# Nanobody variants against a HotDog ACOT-type domain-containing protein

The target was a HotDog ACOT-type domain-containing protein.

Target sequence: MGAISDETGKEQRKAMKKVEDSRTEQVYVIRSQHINPQGRLFGGYLMQWIDEMAGIVSRRHCGKMVTTASIDNLNFKAGAYQNDMVVLVGRMTYVGRTSMEVRVDTYVEDYRGNRRSINRAYLVMVAVDEEGIPVEVPGLLMETEAEHAEWAGGEKRYLLRKQRRAEGY

Starting nanobody, numbered sequentially along the chain: EVQLVESGGGLVQPGGSLTLSCAASGFTKPIDVMAWYRQAPGKKRELVAGILRSGTTHYMDSVKGRFTISRDNAKNSVYLQMNSLRAEDTAVYYCAADVWFGLGDDYWGQGTLVTVSS

Co-folded model of the target and the binder:
């Protein structure tokens, strides 16, 4: 992946970007408007925040408008309650020509400072122009073994998504 | 004009081999994923194998170890080497190209028939 790297760069892909260049963390304090009648954080807010995080990370990577193509998956393992903190961490894992995969980890932190993971999602974001036509994105520069492992996983997830689409899932 | 043209289909006996080829033309941008799908009568279309520009491959379980997908990025061509063919592999095989991940339809060829029969 990445640009054809020689000095003929007239038609080459642009610069490579590091995972850390777009990595983003955000914290939400759960307030009364977020809570369903049972006192738990409504899942719709979590879904919105996860999608927004992927949008921020991918926009920081490519500098262009982005749209969400897929989310894998939203299976929230635990609830969050009023005055808990929800922490989202987003990072790039894989890029295609116009597509970007963003991993979003979701944690809940209680009053005592204990954190537990409640979801991990991989979102596919596509860079688009004003007419909604896909446009090229920068390559991804991986600096650690974990980042390389995420890239290899991202290639497999891409093909698995294509298989699931063909199967109707 | 974008075109995908399959070739190499035919009649073959069980245990035989066949090589499918697909030439893509008219694309002005690199093709992220090239793939082979198949559809047997009365069944839904299924992904047989896919290959990324990087060379990373994926196969459906029933063909793993028997089929090999490869691509030539310079020629925008994809190939499917099919070995140890079985009656269940009988289908129309379609070449597909994905340039718009998730935002548009794949480009498709017209299909080439593979019949495995004794």
């Amino acid at each position: 992946m990445g640009a054809i790297s020689d000095e003929t760069g007239k038609e080459q892909r642009k610069a490579m970007k590091k995972v850390e260049d777009s990595r983003t963390e955000q914290v939400y304090v759960i307030r009364s408007q977020h809570i369903n009648p049972q006192g738990r954080l409504f899942g719709g807010y979590l879904m919105q925040w996860i999608d927004e995080m992927a949008g921020i990370v991918s926009r920081r990577h490519c500098g262009k408008m982005v749209t969400t193509a897929s989310i894998d998956n939203l299976n929230f393992k635990a609830g969050a309650y009023q005055n808990d903190m929800v922490v989202l961490v987003g990072r790039m894992t894989y890029v295609g020509r116009t597509s970007m995969e963003v991993r979003v980890d979701t944690y809940v932190e209680d009053y005592r400072g204990n954190r537990r993971s409640i979801n991990r999602a991989y979102l596919v974001m596509v860079a688009v122009d004003e007419e909604g036509i896909p446009v090229e994105v920068p390559g991804l520069l991986m600096e650690t073994e974990a980042e390389h492992a995420e890239w290899a996983g991202g290639e497999k997830r891409y093909l698995l998504r294509k298989q699931r689409r063909a199967e109707g899932y | 004009e974008v075109q995908l043209v399959e070739s190499g289909g035919g009649l073959v006996q069980p245990g035989g081999s066949l090589t499918l080829s697909c030439a893509a033309s008219g694309f002005t941008k690199p093709i992220d994923v090239m793939a082979w799908y198949r559809q047997a009568p009365g069944k839904k279309r299924e992904l047989v194998a896919g290959i990324l520009r990087s060379g990373t491959t994926h196969y459906m379980d029933s063909v793993k170890g028997r089929f090999t997908i490869s691509r030539d990025n310079a020629k925008n061509s994809v190939y499917l080497q099919m070995n140890s063919l079985r009656a269940e592999d009988t289908a129309v095989y379609y070449c597909a190209a994905d340039v718009w991940f998730g935002l548009g339809d794949d480009y498709w060829g017209q299909g080439t028939l593979v019949t495995v029969s004794s």

All structures and effects on binding described here came from computation, and none was measured.

## CDR contacts with the target's helix and strands

The first mutant carried His58Trp and Leu103Tyr. In the binder's CDR2, His58 had rested against Leu159 and Gln163 of the target helix and hydrogen bonded to the latter, while Leu103 in CDR3 had touched target Thr67, Val126 and Pro134. The pair was predicted to be very harmful, so the starting nanobody remained the working design. No reliable bound structure emerged. Both replacements were larger, and either may have crowded its site.

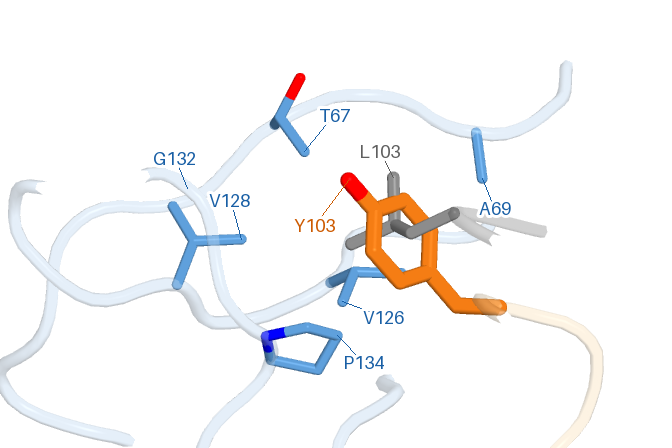
Leu103Tyr is shown near target Thr67, Val126 and Pro134, with the old side chain gray, the new one orange and target residues blue. Throughout, dashed lines are the polar contacts of just the one model drawn; the discussion ignores those that don't recur across predictions.

Asp32Gln, Val33Tyr and Leu52Asn came next. Binder Asp32 had hydrogen bonded to the backbone of target Arg97, Val33 had touched target Tyr158 and Lys162, and Leu52 had lain across target Glu155, Tyr158 and Leu159. This mutant came out far behind in the prediction and could not be placed with confidence. A bulky ring at 33 or a polar amide at 52 could have spoiled the nonpolar contact around target Tyr158.

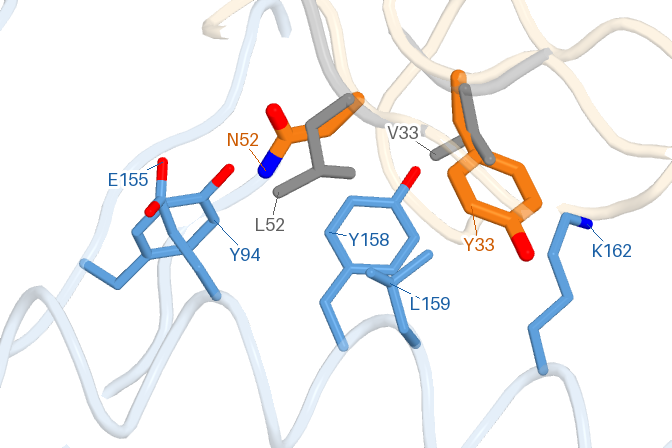
Leu52Asn and Val33Tyr are laid onto the earlier pose, beside target Glu155, Tyr158, Leu159 and Lys162.

## CDR3, from the target loop to Lys162

Trp100Ser and Phe101Gly removed two aromatic rings from CDR3. The tryptophan had leaned on target Pro134, and the phenylalanine on target Ser99, Val124 and Tyr158. Together the changes were predicted to be helpful, and both entered the working design. Binder Ser100 made a backbone hydrogen bond to target Thr98, Gly101 only grazed the surface, and Gly102 gained a backbone hydrogen bond to target Arg165. Smaller side chains probably let the CDR3 main chain reach these partners.

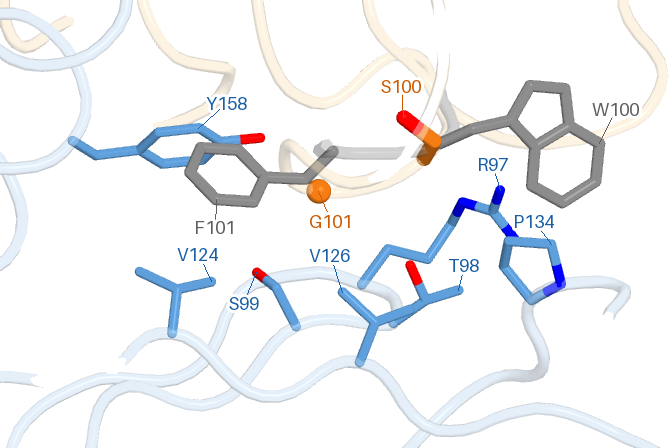
Phe101Gly and Trp100Ser appear with target Thr98, Ser99, Val124, Pro134 and Tyr158.

The same positions then received Ser100Ile and Gly101Leu, replacing the serine that bonded to target Thr98 and the glycine that skimmed target Ser99, Tyr158 and nearby residues. The prediction put this mutant far behind, with no dependable pose. Isoleucine branches close to the backbone and may have disfavored the loop's bound shape, although the leucine could also have contributed.

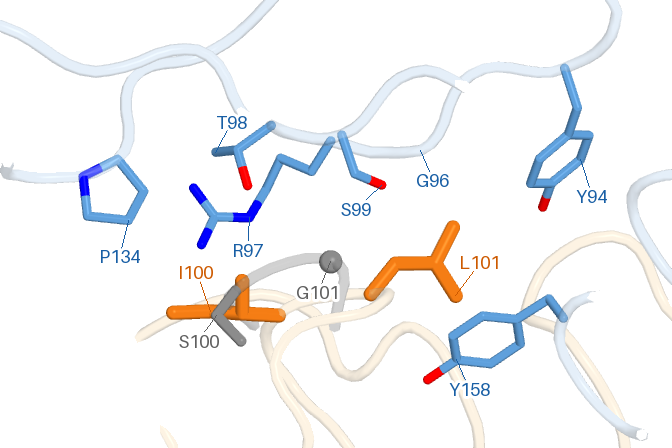
Gly101Leu and Ser100Ile are shown with target Arg97, Thr98, Ser99 and Tyr158.

Asp98Tyr and Asp106Asn altered the two binder aspartates that formed salt bridges with target Lys162. Asp98 had also hydrogen bonded to target Tyr158. The combination was predicted to be severely harmful, and no convincing complex formed in the model. Neither new residue carried a negative charge, so the likely cause was a lysine left without its counter-charges.

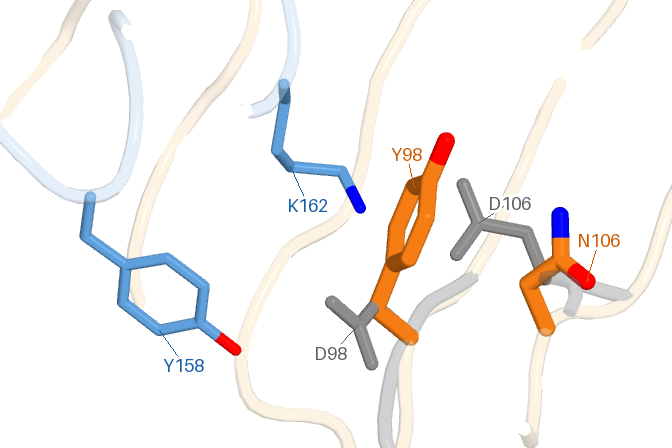
Asp98Tyr and Asp106Asn are overlaid on the earlier pose next to target Tyr158 and Lys162.

## Around target Arg97 and Glu155

Asp32Asn and Ser54Thr changed the binder residues that hydrogen bonded to the backbone of target Arg97 and to target Glu155, respectively. This mutant fell far behind in the prediction. Thr54 kept the bond to Glu155, but the nanobody shifted, leaving Asn32 only brushing target Tyr94 and Tyr158. Binder Pro30, Leu52 and Gly102 lost their respective contacts with target Arg97, Tyr158 and Arg165. The cost probably reflected this wider displacement more than any single bond.

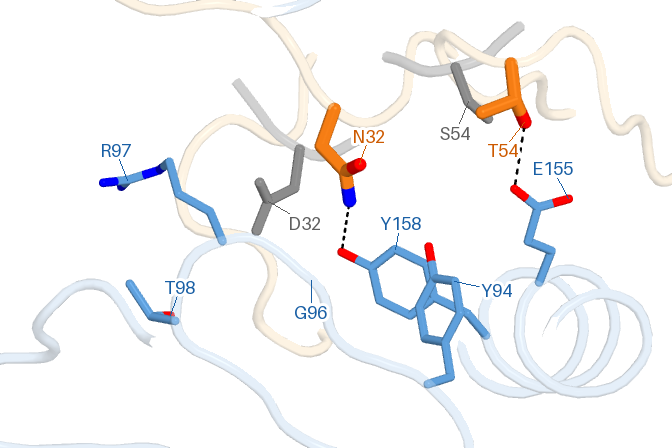
Asp32Asn and Ser54Thr appear among target Tyr94, Arg97, Glu155 and Tyr158.

Another mutant combined Ser54Lys with Leu103Asn. The serine had bonded to target Glu155, and the leucine had covered target Thr67 and Val126. These changes were predicted to be very harmful and left the pose uncertain. Lysine might seem a natural partner for glutamate, but it may have been too long here, and asparagine would have been a poor cover for a valine.

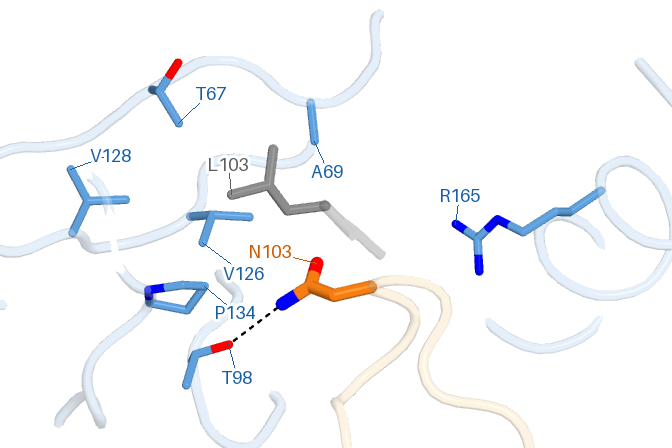
Leu103Asn is shown near target Thr67, Ala69, Val126 and Pro134.

Asp32Glu, Thr56Ile and Asp106Tyr each replaced a polar binder residue, whose target partners had been the Arg97 backbone, Glu155 and Lys162, respectively. In the prediction the mutant came out far behind, without a trustworthy placement. Isoleucine could not supply the threonine's hydrogen bond, nor tyrosine the salt bridge, and either loss may have mattered.

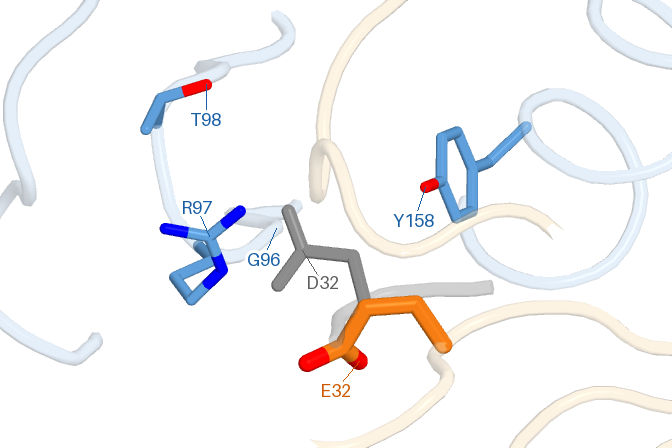
Asp32Glu is drawn with target Gly96, Arg97, Thr98 and Tyr158.

Asp32Glu was then paired with Val99Thr. Binder Asp32 had bonded to the backbone of target Arg97, and Val99 had reached the same arginine through its own backbone. The pair was predicted to be harmless but brought no clear gain and was not kept. Thr99 preserved the backbone bond, while Glu32 left Arg97 and only grazed target Tyr158. New backbone hydrogen bonds linked binder Gly101 to target Ser99 and Tyr158, and binder Gly102 to Tyr158, though Leu103 lost target Thr67. Gains and losses may have balanced. This tolerance of Glu32 suggested that the previous mutant had suffered mainly at position 56 or 106.

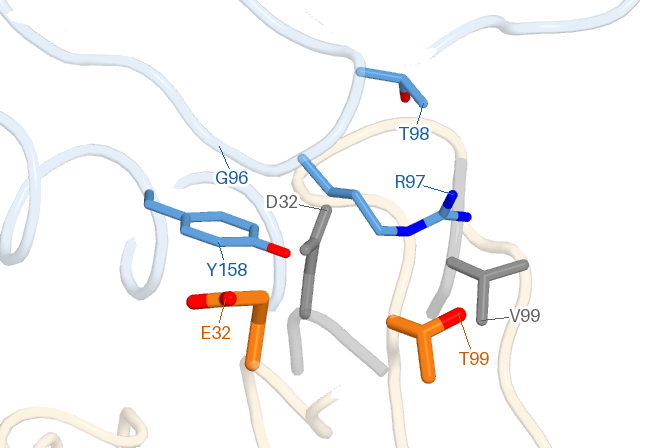
Asp32Glu and Val99Thr are shown beside target Gly96, Arg97, Thr98 and Tyr158.

## The CDR3 tip and its neighboring loops

Ser54Lys returned alongside Gly102Val. Binder Ser54 had hydrogen bonded to target Glu155, and the Gly102 backbone to target Arg165. The mutant trailed far behind in the prediction and had no well-defined pose. With two such results, suspicion fell on Lys54, although valine could also have restricted a turn that needed a flexible backbone.

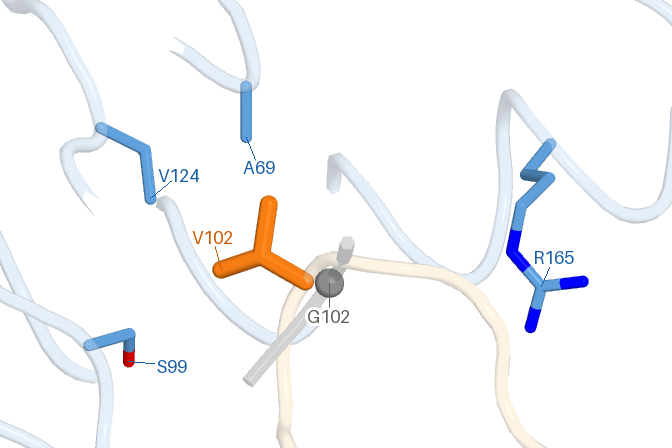
Gly102Val appears with target Ala69, Ser99, Val124 and Arg165.

Asp32Ser, Ser100Ile and Leu103Ile were made together. On the target, the aspartate had contacted Arg97, the serine Thr98, and the leucine Thr67 and Val126. The set was predicted to be highly harmful, and the binder could not be positioned reliably. Ile100 had again accompanied a large setback, consistent with a poor fit there, though it was never tested alone.

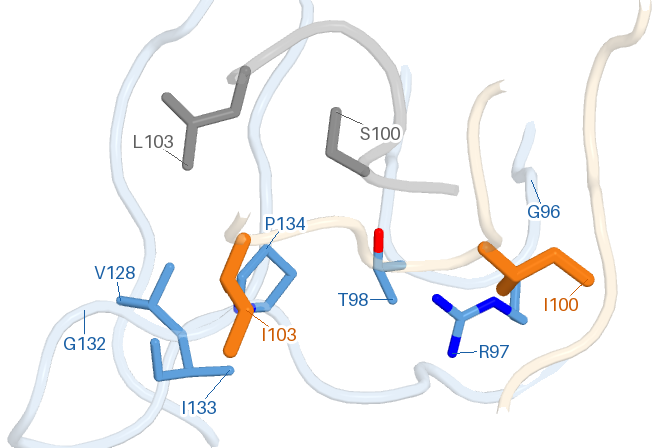
Leu103Ile and Ser100Ile are laid onto the earlier pose near target Arg97, Thr98, Val128 and Pro134.

Val99Ile, Ser100Asn and Gly101Arg rewrote a CDR3 stretch that had made backbone bonds to target Arg97 and Thr98 and lightly touched the adjoining strands. This mutant came out behind in the prediction. Ile99 kept its backbone bond, and Asn100 bonded to target Arg97. Arg101 lay against target Tyr94, Gly96 and Tyr158, hydrogen bonding to Tyr94 and, through backbone, to target Ser99. Binder Pro30 and Asp32 meanwhile lost Arg97. This exchange of contacts did not clearly explain the decline.

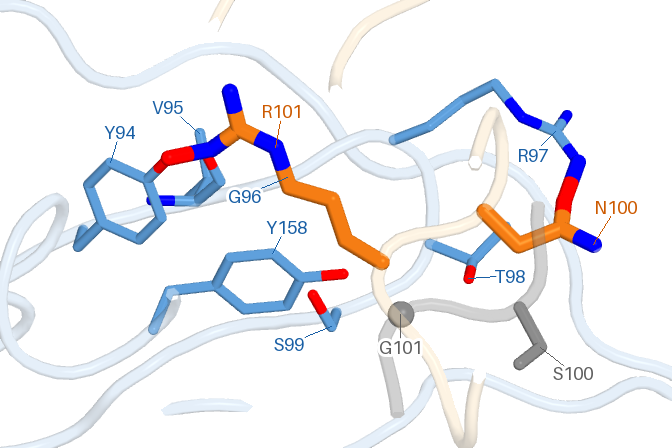
Gly101Arg and Ser100Asn are shown with target Tyr94, Gly96, Arg97, Ser99 and Tyr158.

Lys29Tyr, Val33Ala and Gly101Phe spanned CDR1 and CDR3. The lysine had rested on target Arg97 and the valine on target Tyr158 and Lys162, while the glycine had made only glancing contacts. The mutant came out ahead in the prediction and became the working design. Tyr29 stayed against Arg97, and Ala33 against Tyr158. Phe101 settled among target Tyr94, Val95, Gly96, Ser99, Met100, Val124 and Tyr158, with a backbone bond to target Arg161. Binder Tyr37 gained a hydrogen bond to target Lys162, while Pro30 and Asp32 let go of Arg97. Burial of the restored ring, perhaps eased by the smaller Ala33, was a plausible source of the gain, but the three effects could not be separated.

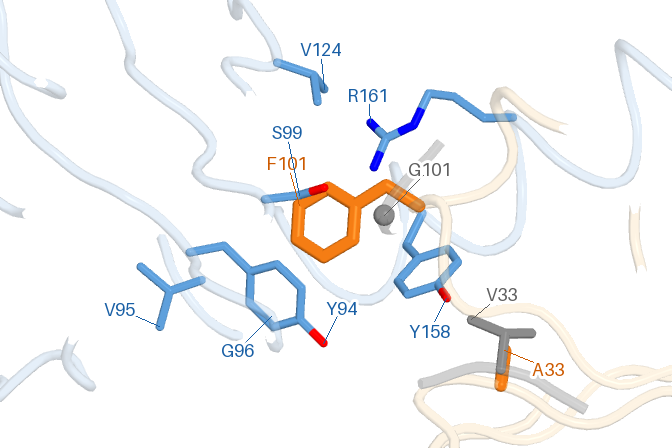
Gly101Phe and Val33Ala appear among target Tyr94, Gly96, Ser99, Val124, Tyr158 and Arg161.

## CDR2 along the target helix

Thr56Pro and Gly102Ser followed. Binder Thr56 had hydrogen bonded to target Glu155, and Gly102 by now only skimmed target Tyr158, Arg161, Lys162 and Arg165. Predicted to be harmless but no improvement, the pair was not carried forward. Pro56 touched Glu155 without the hydrogen bond, and Ser102 scarcely reached Arg165. Binder Asp32 regained target Arg97, possibly offsetting losses that included the bond from binder Tyr37 to target Lys162.

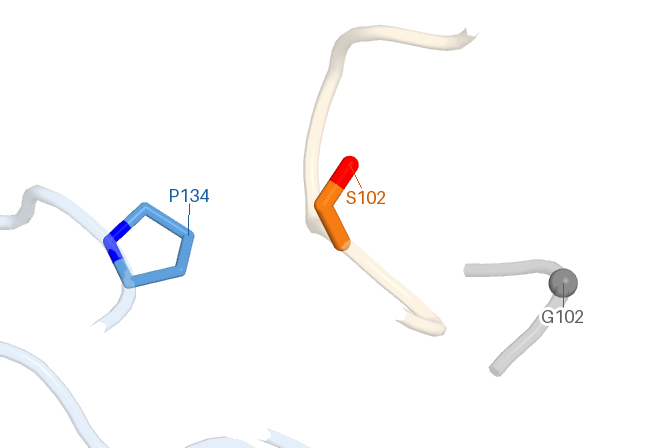
Gly102Ser is shown with target Pro134, with the old binder laid onto the new pose.

Leu52Phe and Thr57Asn both lay in CDR2, where the leucine had fitted against target Glu155, Tyr158 and Leu159 and the threonine had just reached Leu159. The prediction placed this mutant far behind and gave no credible pose. Since Thr57 had made so little contact, a rigid ring crowding the helix at position 52 seemed the likelier cause.

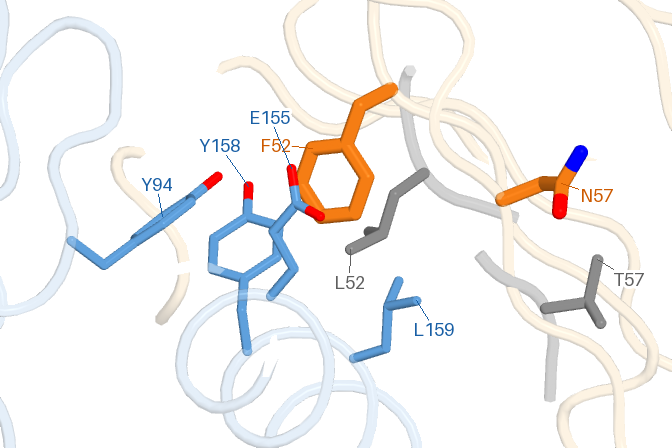
Leu52Phe and Thr57Asn are drawn beside target Tyr94, Glu155, Tyr158 and Leu159.

Asp32Leu and Ser54Asp replaced a binder aspartate that now lay against target Tyr158 and the serine that bonded to target Glu155. They were predicted to be very harmful, with the binding mode left unresolved. Asp54 would have put a negative charge where a hydroxyl had met the glutamate, so repulsion was a reasonable explanation, though Leu32 may have shared the cost.

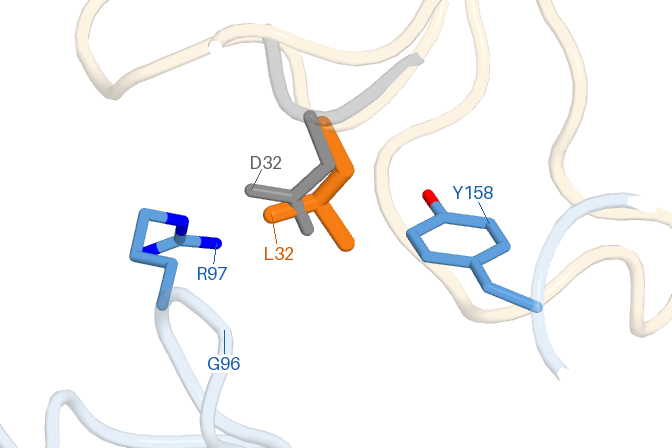
Asp32Leu is overlaid on the earlier pose near target Gly96, Arg97 and Tyr158.

## CDR3 beside target Arg97 to Ser99

Ser100Gly and Phe101Glu revisited the CDR3 tip. Binder Ser100 had by then only brushed target Tyr158, whereas Phe101 had filled the site lined by target Tyr94, Val124 and Tyr158. The two changes were predicted to be helpful and joined the working design. Gly100 formed main-chain hydrogen bonds with the backbone of target Arg97, Thr98 and Ser99. Glu101 made a salt bridge with Arg97 and a backbone bond to Thr98, and binder Val99 recovered its bond to Arg97. Close backbone pairing and matched charges together apparently outweighed the lost aromatic packing.

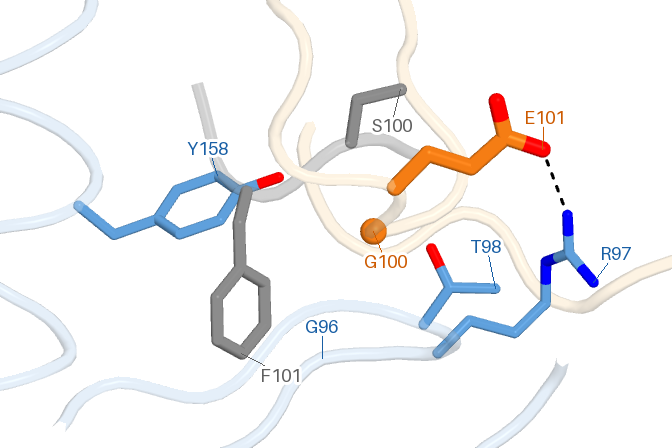
Phe101Glu and Ser100Gly appear with target Gly96, Arg97, Thr98 and Tyr158, with the old binder laid onto the new pose.

Leu52Lys and Gly100Gln changed the binder leucine lying on target Glu155, Tyr158 and Leu159 and the glycine paired with the target backbone. This mutant came out far behind in the prediction. Lys52 kept the helix contacts and added a hydrogen bond to target Tyr94, while Gln100 bonded to target Arg97 without the main-chain pairing. Losing that pairing, partly burying a charge at 52, or both could have been responsible.

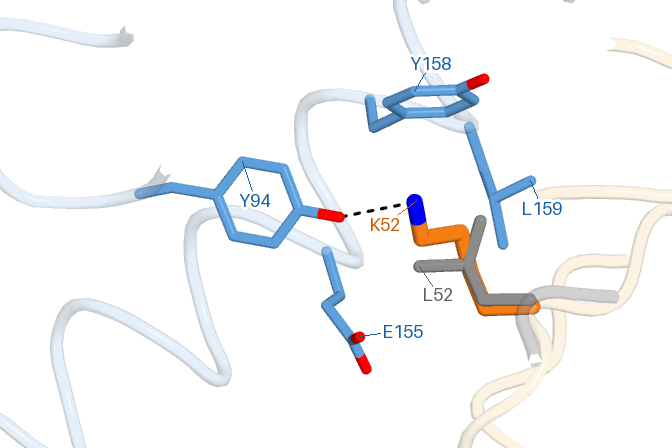
Leu52Lys is shown against target Tyr94, Glu155, Tyr158 and Leu159.

## The whole interface

The best design of the series was the one that took on Ser100Gly and Phe101Glu. It differed from the start by Lys29Tyr, Val33Ala, Trp100Gly and Phe101Glu, and it came out far ahead of the start in the prediction, with a confidently modelled interface.

Final sequence: EVQLVESGGGLVQPGGSLTLSCAASGFTYPIDAMAWYRQAPGKKRELVAGILRSGTTHYMDSVKGRFTISRDNAKNSVYLQMNSLRAEDTAVYYCAADVGEGLGDDYWGQGTLVTVSS

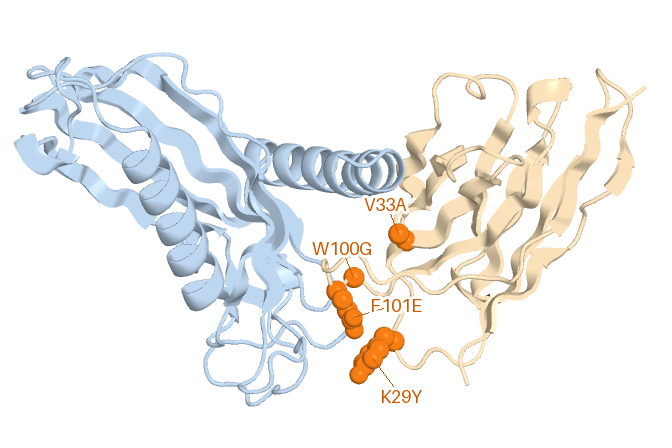
The final complex is shown with the target pale blue, the binder pale orange and the side chains that differ from the start as orange spheres.

Every mutant combined changes, so preferences at single positions remained inferences. Against target Arg97 to Ser99, the predictions favored a close approach by the CDR3 backbone, with glycine at binder position 100 and glutamate at 101 to meet the arginine. Phenylalanine at 101 offered an alternative based on packing. Binder Tyr29 also lay against target Arg97, and Leu103 gave nonpolar cover to target Val126.

Along the target helix, the predictions favored a small nonpolar binder residue at 33 and leucine at 52 against Tyr158, serine at 54 facing Glu155, histidine at 58 for Leu159 and Gln163, and aspartates at 98 and 106 for Lys162. Framework Tyr37 and Leu47 extended the packing toward target Ala166. Some changes at binder positions 32, 56, 99 and 102 were tolerated. The predictions argued against side chains larger than serine at 100, polar or aromatic residues at 52, either charge at 54, replacement of Leu103, and loss of the acidic pair around target Lys162.